The target is an HTH arsR-type domain-containing protein.

Target sequence: MSNAQDVLFKTLADPTRRAIFERLCRSGEQTVGALTAQAGISQPAVSKHLGVLKQAGLVRDRHEGRQTHYSAQPRALAPLLDWTGRMAGFWEKRFDDLENLLKRMDQ

Starting nanobody, numbered sequentially along the chain: EVQLVESGGGLVQAGGSLRLSCAASGSTSNILFVGWYRQAPGKQRVVVASILLNILTAYSNSVKGRFTISRDNAKNTVYLQMNSLKPEDTAVYYCWLFDFNGRSYWGQGTQVTVSS

Computed backbone of the complex, before any changes:
Amino acid sequence: MSNAQDVLFKTLADPTRRAIFERLCRSGEQTVGALTAQAGISQPAVSKHLGVLKQAGLVRDRHEGRQTHYSAQPRALAPLLDWTGRMAGFWEKRFDDLENLLKRMDQ
Amino acid sequence: EVQLVESGGGLVQAGGSLRLSCAASGSTSNILFVGWYRQAPGKQRVVVASILLNILTAYSNSVKGRFTISRDNAKNTVYLQMNSLKPEDTAVYYCWLFDFNGRSYWGQGTQVTVSS
Repeated sequence: MSNAQDVLFKTLADPTRRAIFERLCRSGEQTVGALTAQAGISQPAVSKHLGVLKQAGLVRDRHEGRQTHYSAQPRALAPLLDWTGRMAGFWEKRFDDLENLLKRMDQ
Repeated sequence: EVQLVESGGGLVQAGGSLRLSCAASGSTSNILFVGWYRQAPGKQRVVVASILLNILTAYSNSVKGRFTISRDNAKNTVYLQMNSLKPEDTAVYYCWLFDFNGRSYWGQGTQVTVSS
């Protein structure tokens, strides 16, 4: 797993942080206050999760007056999607490598 | 632990439709990735459609616009709606699930045969 893939996996392993990210993906840009109202945790805790998501590149913030808005950047998931696709193909690659070796031995 | 059971395969004429189901038993609250894969005779198993984090869907180029992956979290079931089927879609279809504990699960597969 590359460093980028590992960061994304660890960032999204927390179920509360994952739920915040999923909400942004489904509902679009939200204020910190709106996210807090539905999070079931304190606003400082929501802000900490958003900070971690931002550091991983999964969300971006936008300041407007007294409010901070967050929006998801789902394209940042591309390294994780690529990794999971390769993990799904692991057995096929290993089988193909063995078959190619056996064919070379026959020649 | 999670067990996956595919159903909904069968024989269908070209141009027809099928809906595959993948029912998961056990806890599915910690899912990173769910996908449908297929293996035609003599070929490698390849991804057909996937959902990452219940949000991002992806499709292979050969099925875009014809197949739709979806998930019903209440039923712990993942679906593959297959429309405008072609003989080249003939394969054993598998669902695959990967969780945040690093575990993966495969179903046993369901046969889809598309006759011309």

All structures and outcomes here are computed rather than measured, so each statement about binding is a prediction drawn from a modeled interface.

## Variant 1

What does Phe100→Val do in the binder's CDR3?

Prediction: It is expected to be severely damaging. Phe100 lies against the target's Phe9, Leu12, Ala13 and Arg18, whereas the valine variant has no reliable placement. Valine is probably too short to cover this largely nonpolar patch. The starting sequence remains the working design.

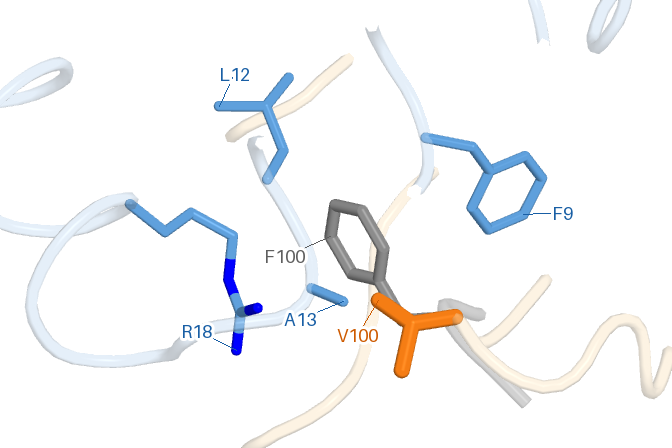
Phe100→Val near Phe9, Leu12, Ala13 and Arg18, with the old side chain gray, the new one orange and target residues blue. In every panel, a dashed line is a polar contact in that particular model; the description keeps to bonds found in a majority of the models.

## Variant 2

How does Arg103→Lys, also in CDR3, fare?

Prediction: It should be tolerated, with essentially no change. Both side chains are positive, and neither keeps hold of the target. Elsewhere, binder Ser29 gains a backbone hydrogen bond to target Arg18, while binder Phe33 leaves target Leu81. The mutation is not kept.

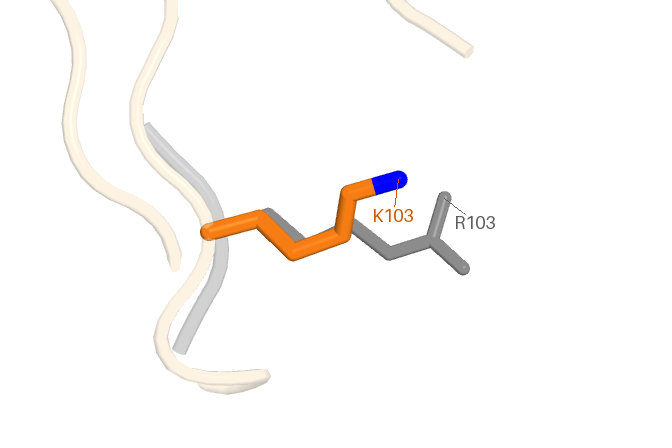
Arg103→Lys, with the old binder overlaid on the new pose and no target residue near enough to draw.

## Variant 3

What follows from Leu32→Asp in CDR1?

Prediction: Severe damage is predicted. Leu32 nestles against the target's Phe9, Leu80 and Thr84; with aspartate, no convincing complex forms. Burying a carboxylate among mostly nonpolar groups likely costs hydration and returns little. The working design stays.

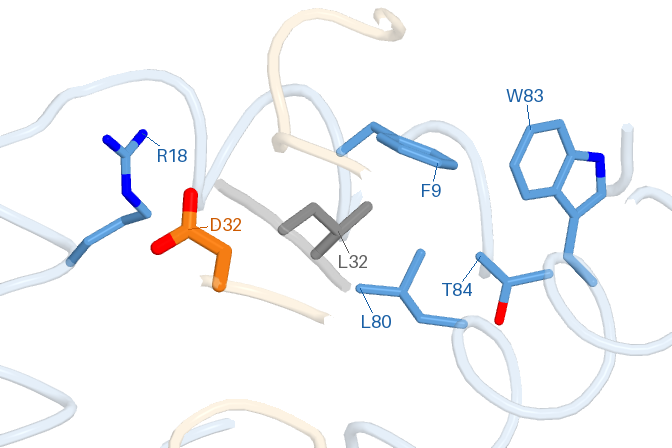
Leu32→Asp beside the target's Phe9, Leu80, Trp83 and Thr84.

## Variant 4

What is the effect of Leu53→Val/Ile55→Val in CDR2?

Prediction: The pair is predicted to be advantageous. Position 53 keeps the target's Arg18 and Leu77 and trades Phe21 for Leu12, while position 55 still rests on Glu22 and Cys25. Binder Ser29 also gains a backbone hydrogen bond to target Arg18. Smaller side chains may seat the loop more comfortably, though this variant cannot divide the credit. It becomes the working design.

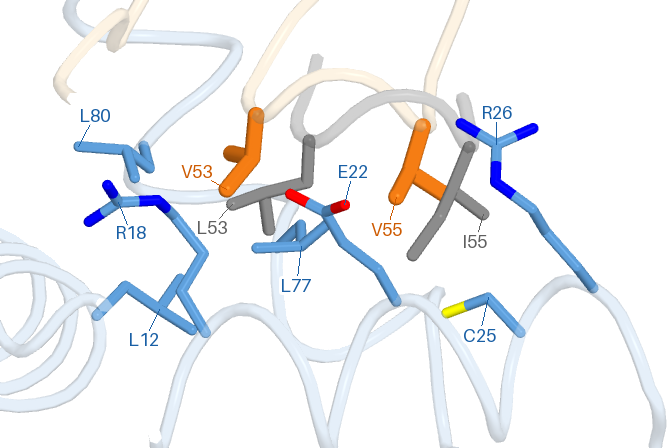
Leu53→Val/Ile55→Val among the target's Leu12, Arg18, Glu22, Cys25 and Leu77.

## Variant 5

How does CDR2 respond to Asn54→Arg/Leu56→Tyr?

Prediction: These mutations are expected to be damaging. Arg54 preserves the backbone hydrogen bond to target Arg26, and Tyr56 reaches the target's Cys25, Pro74 and Met105, where leucine had no lasting contact. However, binder Leu32 loses target Phe9, binder Val53 loses target Leu12 and Arg18, and binder Lys64 approaches the like-charged target Arg104. These costs may outweigh the added packing, and the pair is dropped.

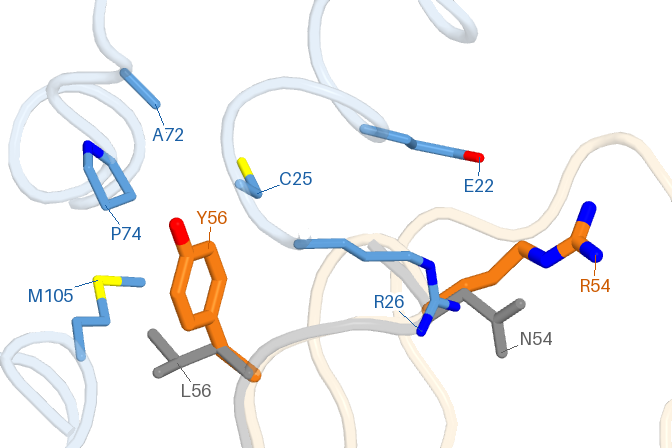
Asn54→Arg/Leu56→Tyr near the target's Cys25, Arg26, Pro74 and Met105, with the old binder overlaid.

## Variant 6

What happens with Phe33→Leu/Arg103→Lys, in CDR1 and CDR3?

Prediction: The combination is predicted to be tolerated, leaving things about level. Leu33 only grazes target Thr84, which phenylalanine lay against, and position 103 remains unengaged. The binder shifts, and its Val53 leaves target Arg18. The ring at 33 appears dispensable, but neither mutation is carried forward.

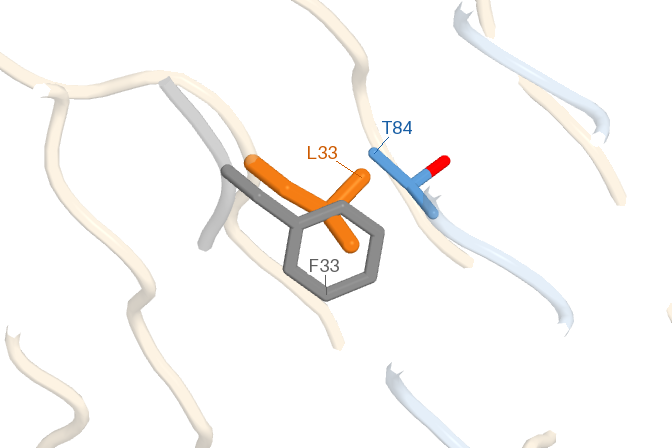
Phe33→Leu beside the target's Thr84.

## Variant 7

What does Val34→Ile/Val53→Leu bring to CDR1 and CDR2?

Prediction: A damaging effect is predicted. Position 34 makes no consistent target contact either way, and Leu53 meets the same target residues as valine: Leu12, Arg18 and Leu77. The binder moves, but the contacts do not explain the decline. Both valines stay.

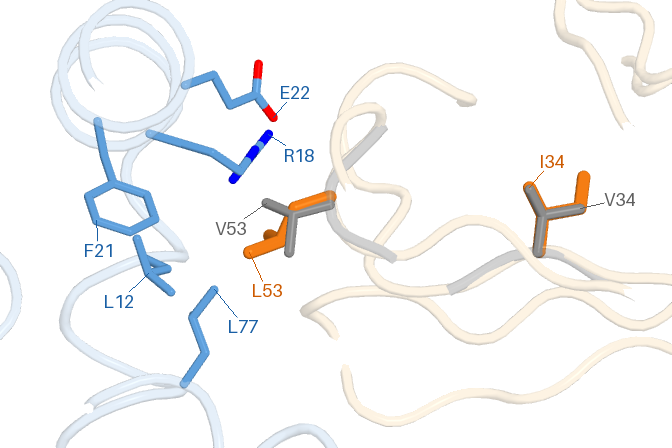
Val34→Ile/Val53→Leu with the target's Leu12, Arg18 and Leu77, the old binder overlaid.

## Variant 8

What comes of Asn54→Gly in CDR2?

Prediction: It is expected to be damaging. The backbone hydrogen bond to target Arg26 disappears and the binder repositions. Asparagine and arginine both support that bond, so glycine's flexibility may loosen the loop shape that presents it. Asn54 is retained.

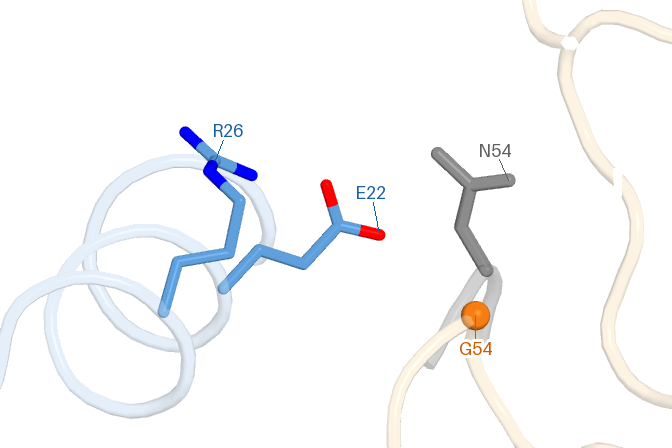
Asn54→Gly near the target's Glu22 and Arg26.

## Variant 9

How does Leu32→Trp/Phe100→Trp, in CDR1 and CDR3, turn out?

Prediction: The pair is predicted to be severely damaging. In the working design, Leu32 contacts the target's Phe9, Leu80 and Trp83, and Phe100 covers Phe9, Leu12, Ala13 and Arg18. With tryptophans, no dependable binding arrangement emerges. Two bulky indoles may crowd the area around target Phe9, although either could be responsible alone. Neither is kept.

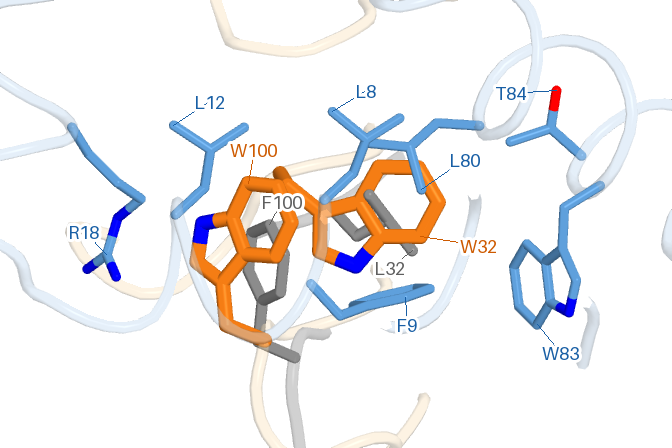
Leu32→Trp/Phe100→Trp around the target's Phe9, Leu12, Arg18, Leu80 and Trp83.

## Variant 10

What results from Leu52→Met/Ser104→Leu, in CDR2 and CDR3?

Prediction: This variant is expected to be damaging. Leu52 touches target Leu81, while methionine also reaches Leu77, Leu80 and Thr84. Position 104 has no stable contact before or after. The binder shifts and its Val53 loses target Leu12 and Arg18, so broader packing at one position may come at a neighbor's expense. The working design is unchanged.

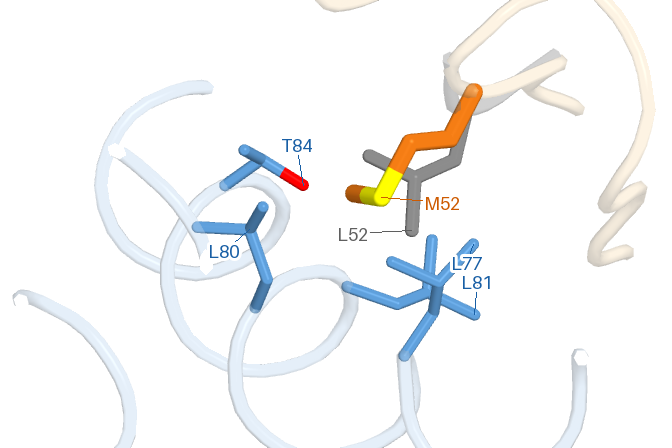
Leu52→Met against the target's Leu77, Leu80, Leu81 and Thr84.

## Variant 11

What does Phe100→Val do in the present working design?

Prediction: It is predicted to be damaging, though less drastically than before. Valine keeps target Ala13 but gives up Phe9, Leu12 and Arg18. The binder resettles, its framework Gln39 and Arg45 hydrogen bonding to target Glu92, while its Leu32 loses target Leu80 and its Ser29 loses the bond to target Arg18. The new bonds apparently cannot replace the ring's coverage, so Phe100 stays.

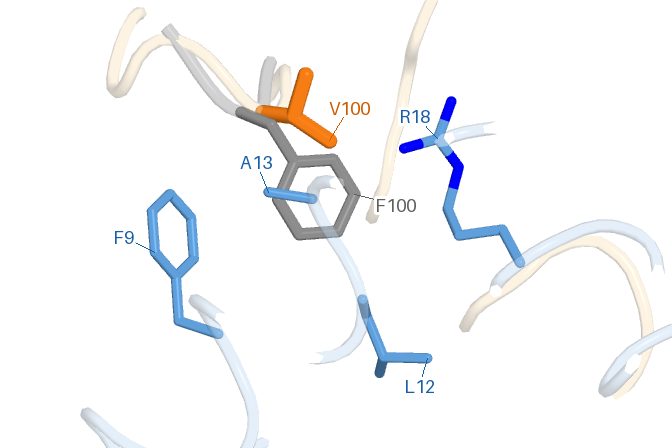
Phe100→Val by the target's Phe9, Leu12, Ala13 and Arg18.

## Variant 12

How does Val53→Leu/Arg103→Lys, in CDR2 and CDR3, compare?

Prediction: The outcome is expected to be damaging. Leu53 adds target Phe21 to valine's partners, Leu12, Arg18 and Leu77, and Lys103 remains out of contact. Since Arg103→Lys was tolerated earlier and both variants restoring Leu53 decline, leucine is the likelier cause, despite touching more of the target. The pair is set aside.

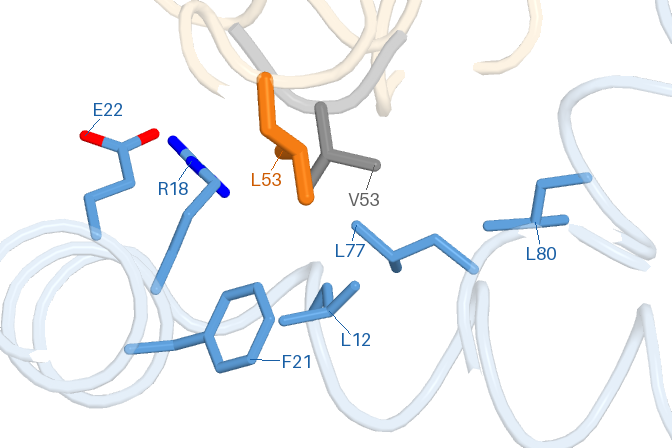
Val53→Leu among the target's Leu12, Arg18, Phe21 and Leu77.

## Variant 13

What is the consequence of Ile31→Thr/Gly102→Lys, in CDR1 and CDR3?

Prediction: The pair is predicted to be strongly advantageous. Lys102 leans on target Phe9, where glycine made no lasting contact, although binder Val53 loses target Leu12 and Arg18. Position 31 stays unengaged. Lysine's hydrocarbon stem suits an aromatic face, and threonine may suit an exposed position, but neither mutation is tested alone. This becomes the working design.

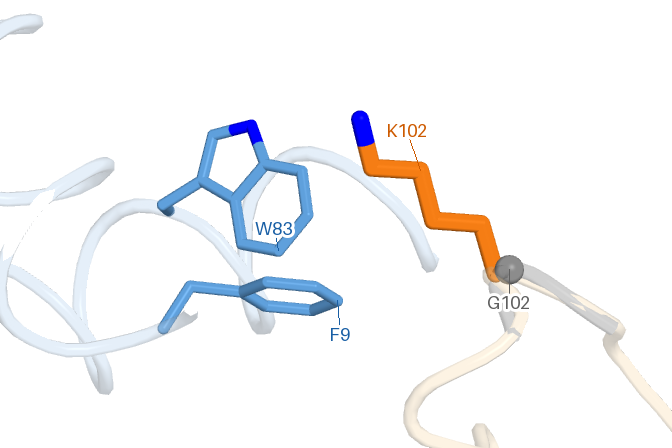
Gly102→Lys near the target's Phe9 and Trp83, with the old binder overlaid.

## Variant 14

What does Leu56→Pro do to CDR2?

Prediction: It should be damaging. In the working design, Leu56 now rests on the target's Leu77 and Met105. Proline holds neither, and binder Val53's new contacts with target Arg18 and Phe21 do not appear to compensate. Proline's short reach and constrained backbone are plausible causes. Leu56 remains.

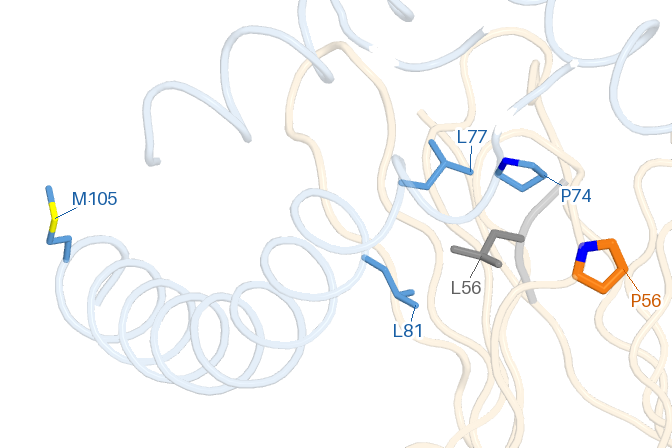
Leu56→Pro near the target's Pro74, Leu77, Leu81 and Met105.

## Variant 15

What happens with Ser29→Arg/Leu52→Asp, in CDR1 and CDR2?

Prediction: Severe damage is expected. Ser29 makes a backbone hydrogen bond to target Arg18, and Leu52 sits on the target's Leu77, Leu80 and Leu81; the variant finds no credible placement. Aspartate would put charge against three leucines, and arginine could repel target Arg18, so either or both may be at fault. Both are discarded.

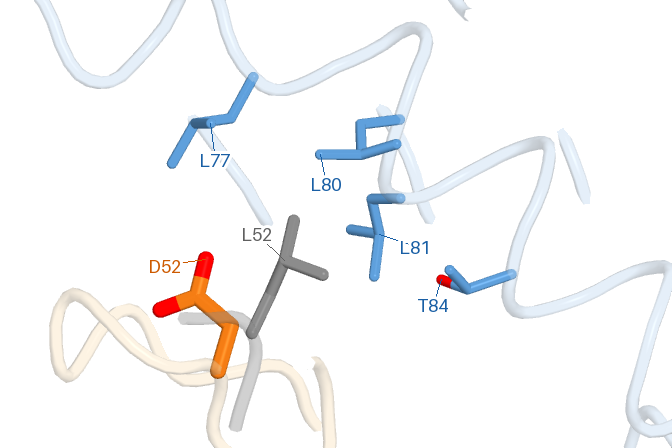
Leu52→Asp, overlaid on the earlier pose, by the target's Leu77, Leu80, Leu81 and Thr84.

## Variant 16

How does Phe33→Thr in CDR1 fare?

Prediction: It is predicted to be advantageous. Phenylalanine contacts the target's Leu81 and Thr84. Threonine keeps Thr84, while binder Ala58 takes up Leu81. The compact side chain may let CDR2 settle closer while preserving a contact that Leu33 only just made. The mutation is carried forward.

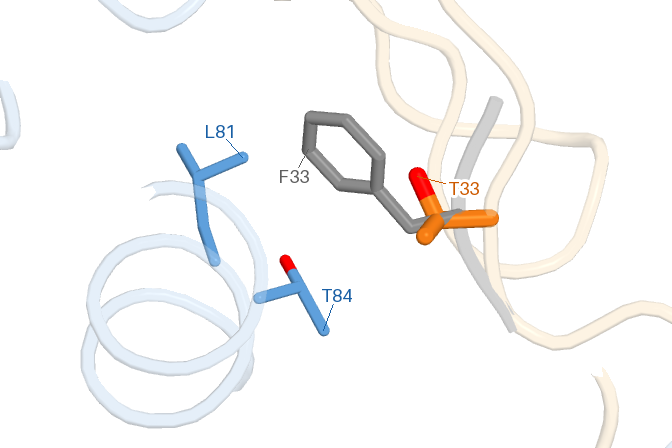
Phe33→Thr beside the target's Leu81 and Thr84.

## What the target favors

Variant 16 is the best design overall, predicted to bind far better than the start. It carries Ile31→Thr/Phe33→Thr/Leu53→Val/Ile55→Val/Gly102→Lys.

Final sequence: EVQLVESGGGLVQAGGSLRLSCAASGSTSNTLTVGWYRQAPGKQRVVVASILVNVLTAYSNSVKGRFTISRDNAKNTVYLQMNSLKPEDTAVYYCWLFDFNKRSYWGQGTQVTVSS

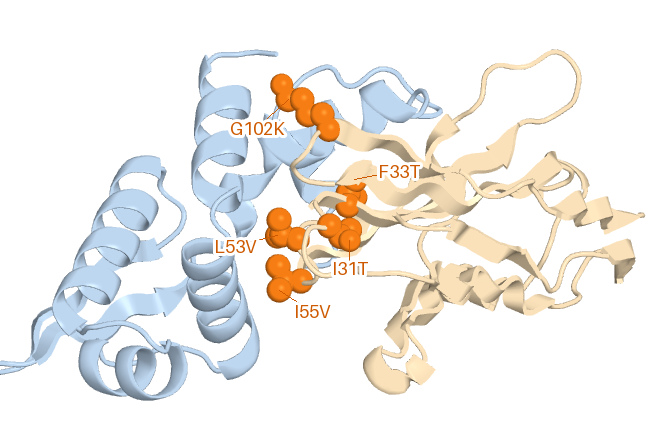
The final complex, target pale blue and binder pale orange, with side chains that differ from the start as orange spheres.

The predictions favor well-fitted nonpolar side chains on the target's helices. Binder Phe100 covers the target's Phe9, Leu12, Ala13 and Arg18, with binder Leu32 and Lys102 also meeting Phe9. Binder Leu32, Leu52, Leu56 and Ala58 share the target stretch from Leu77 to Thr84. Binder Tyr37, Trp96, Phe98 and Trp106 supply aromatic packing from target Trp83 to Ala88, but none is varied.

Compact residues are favored nearby: threonine at binder position 33, valine at 53 and, as its companion, valine at 55. Binder Ser29 and Asn54 provide backbone hydrogen bonds to the target's Arg18 and Arg26.

On the binder, the predictions argue against aspartate at 32 and probably 52, valine at 100, paired tryptophans at 32 and 100, leucine at 53, glycine at 54 and proline at 56. Extra contacts alone are no guide, since several variants gain them and are still predicted to bind less well.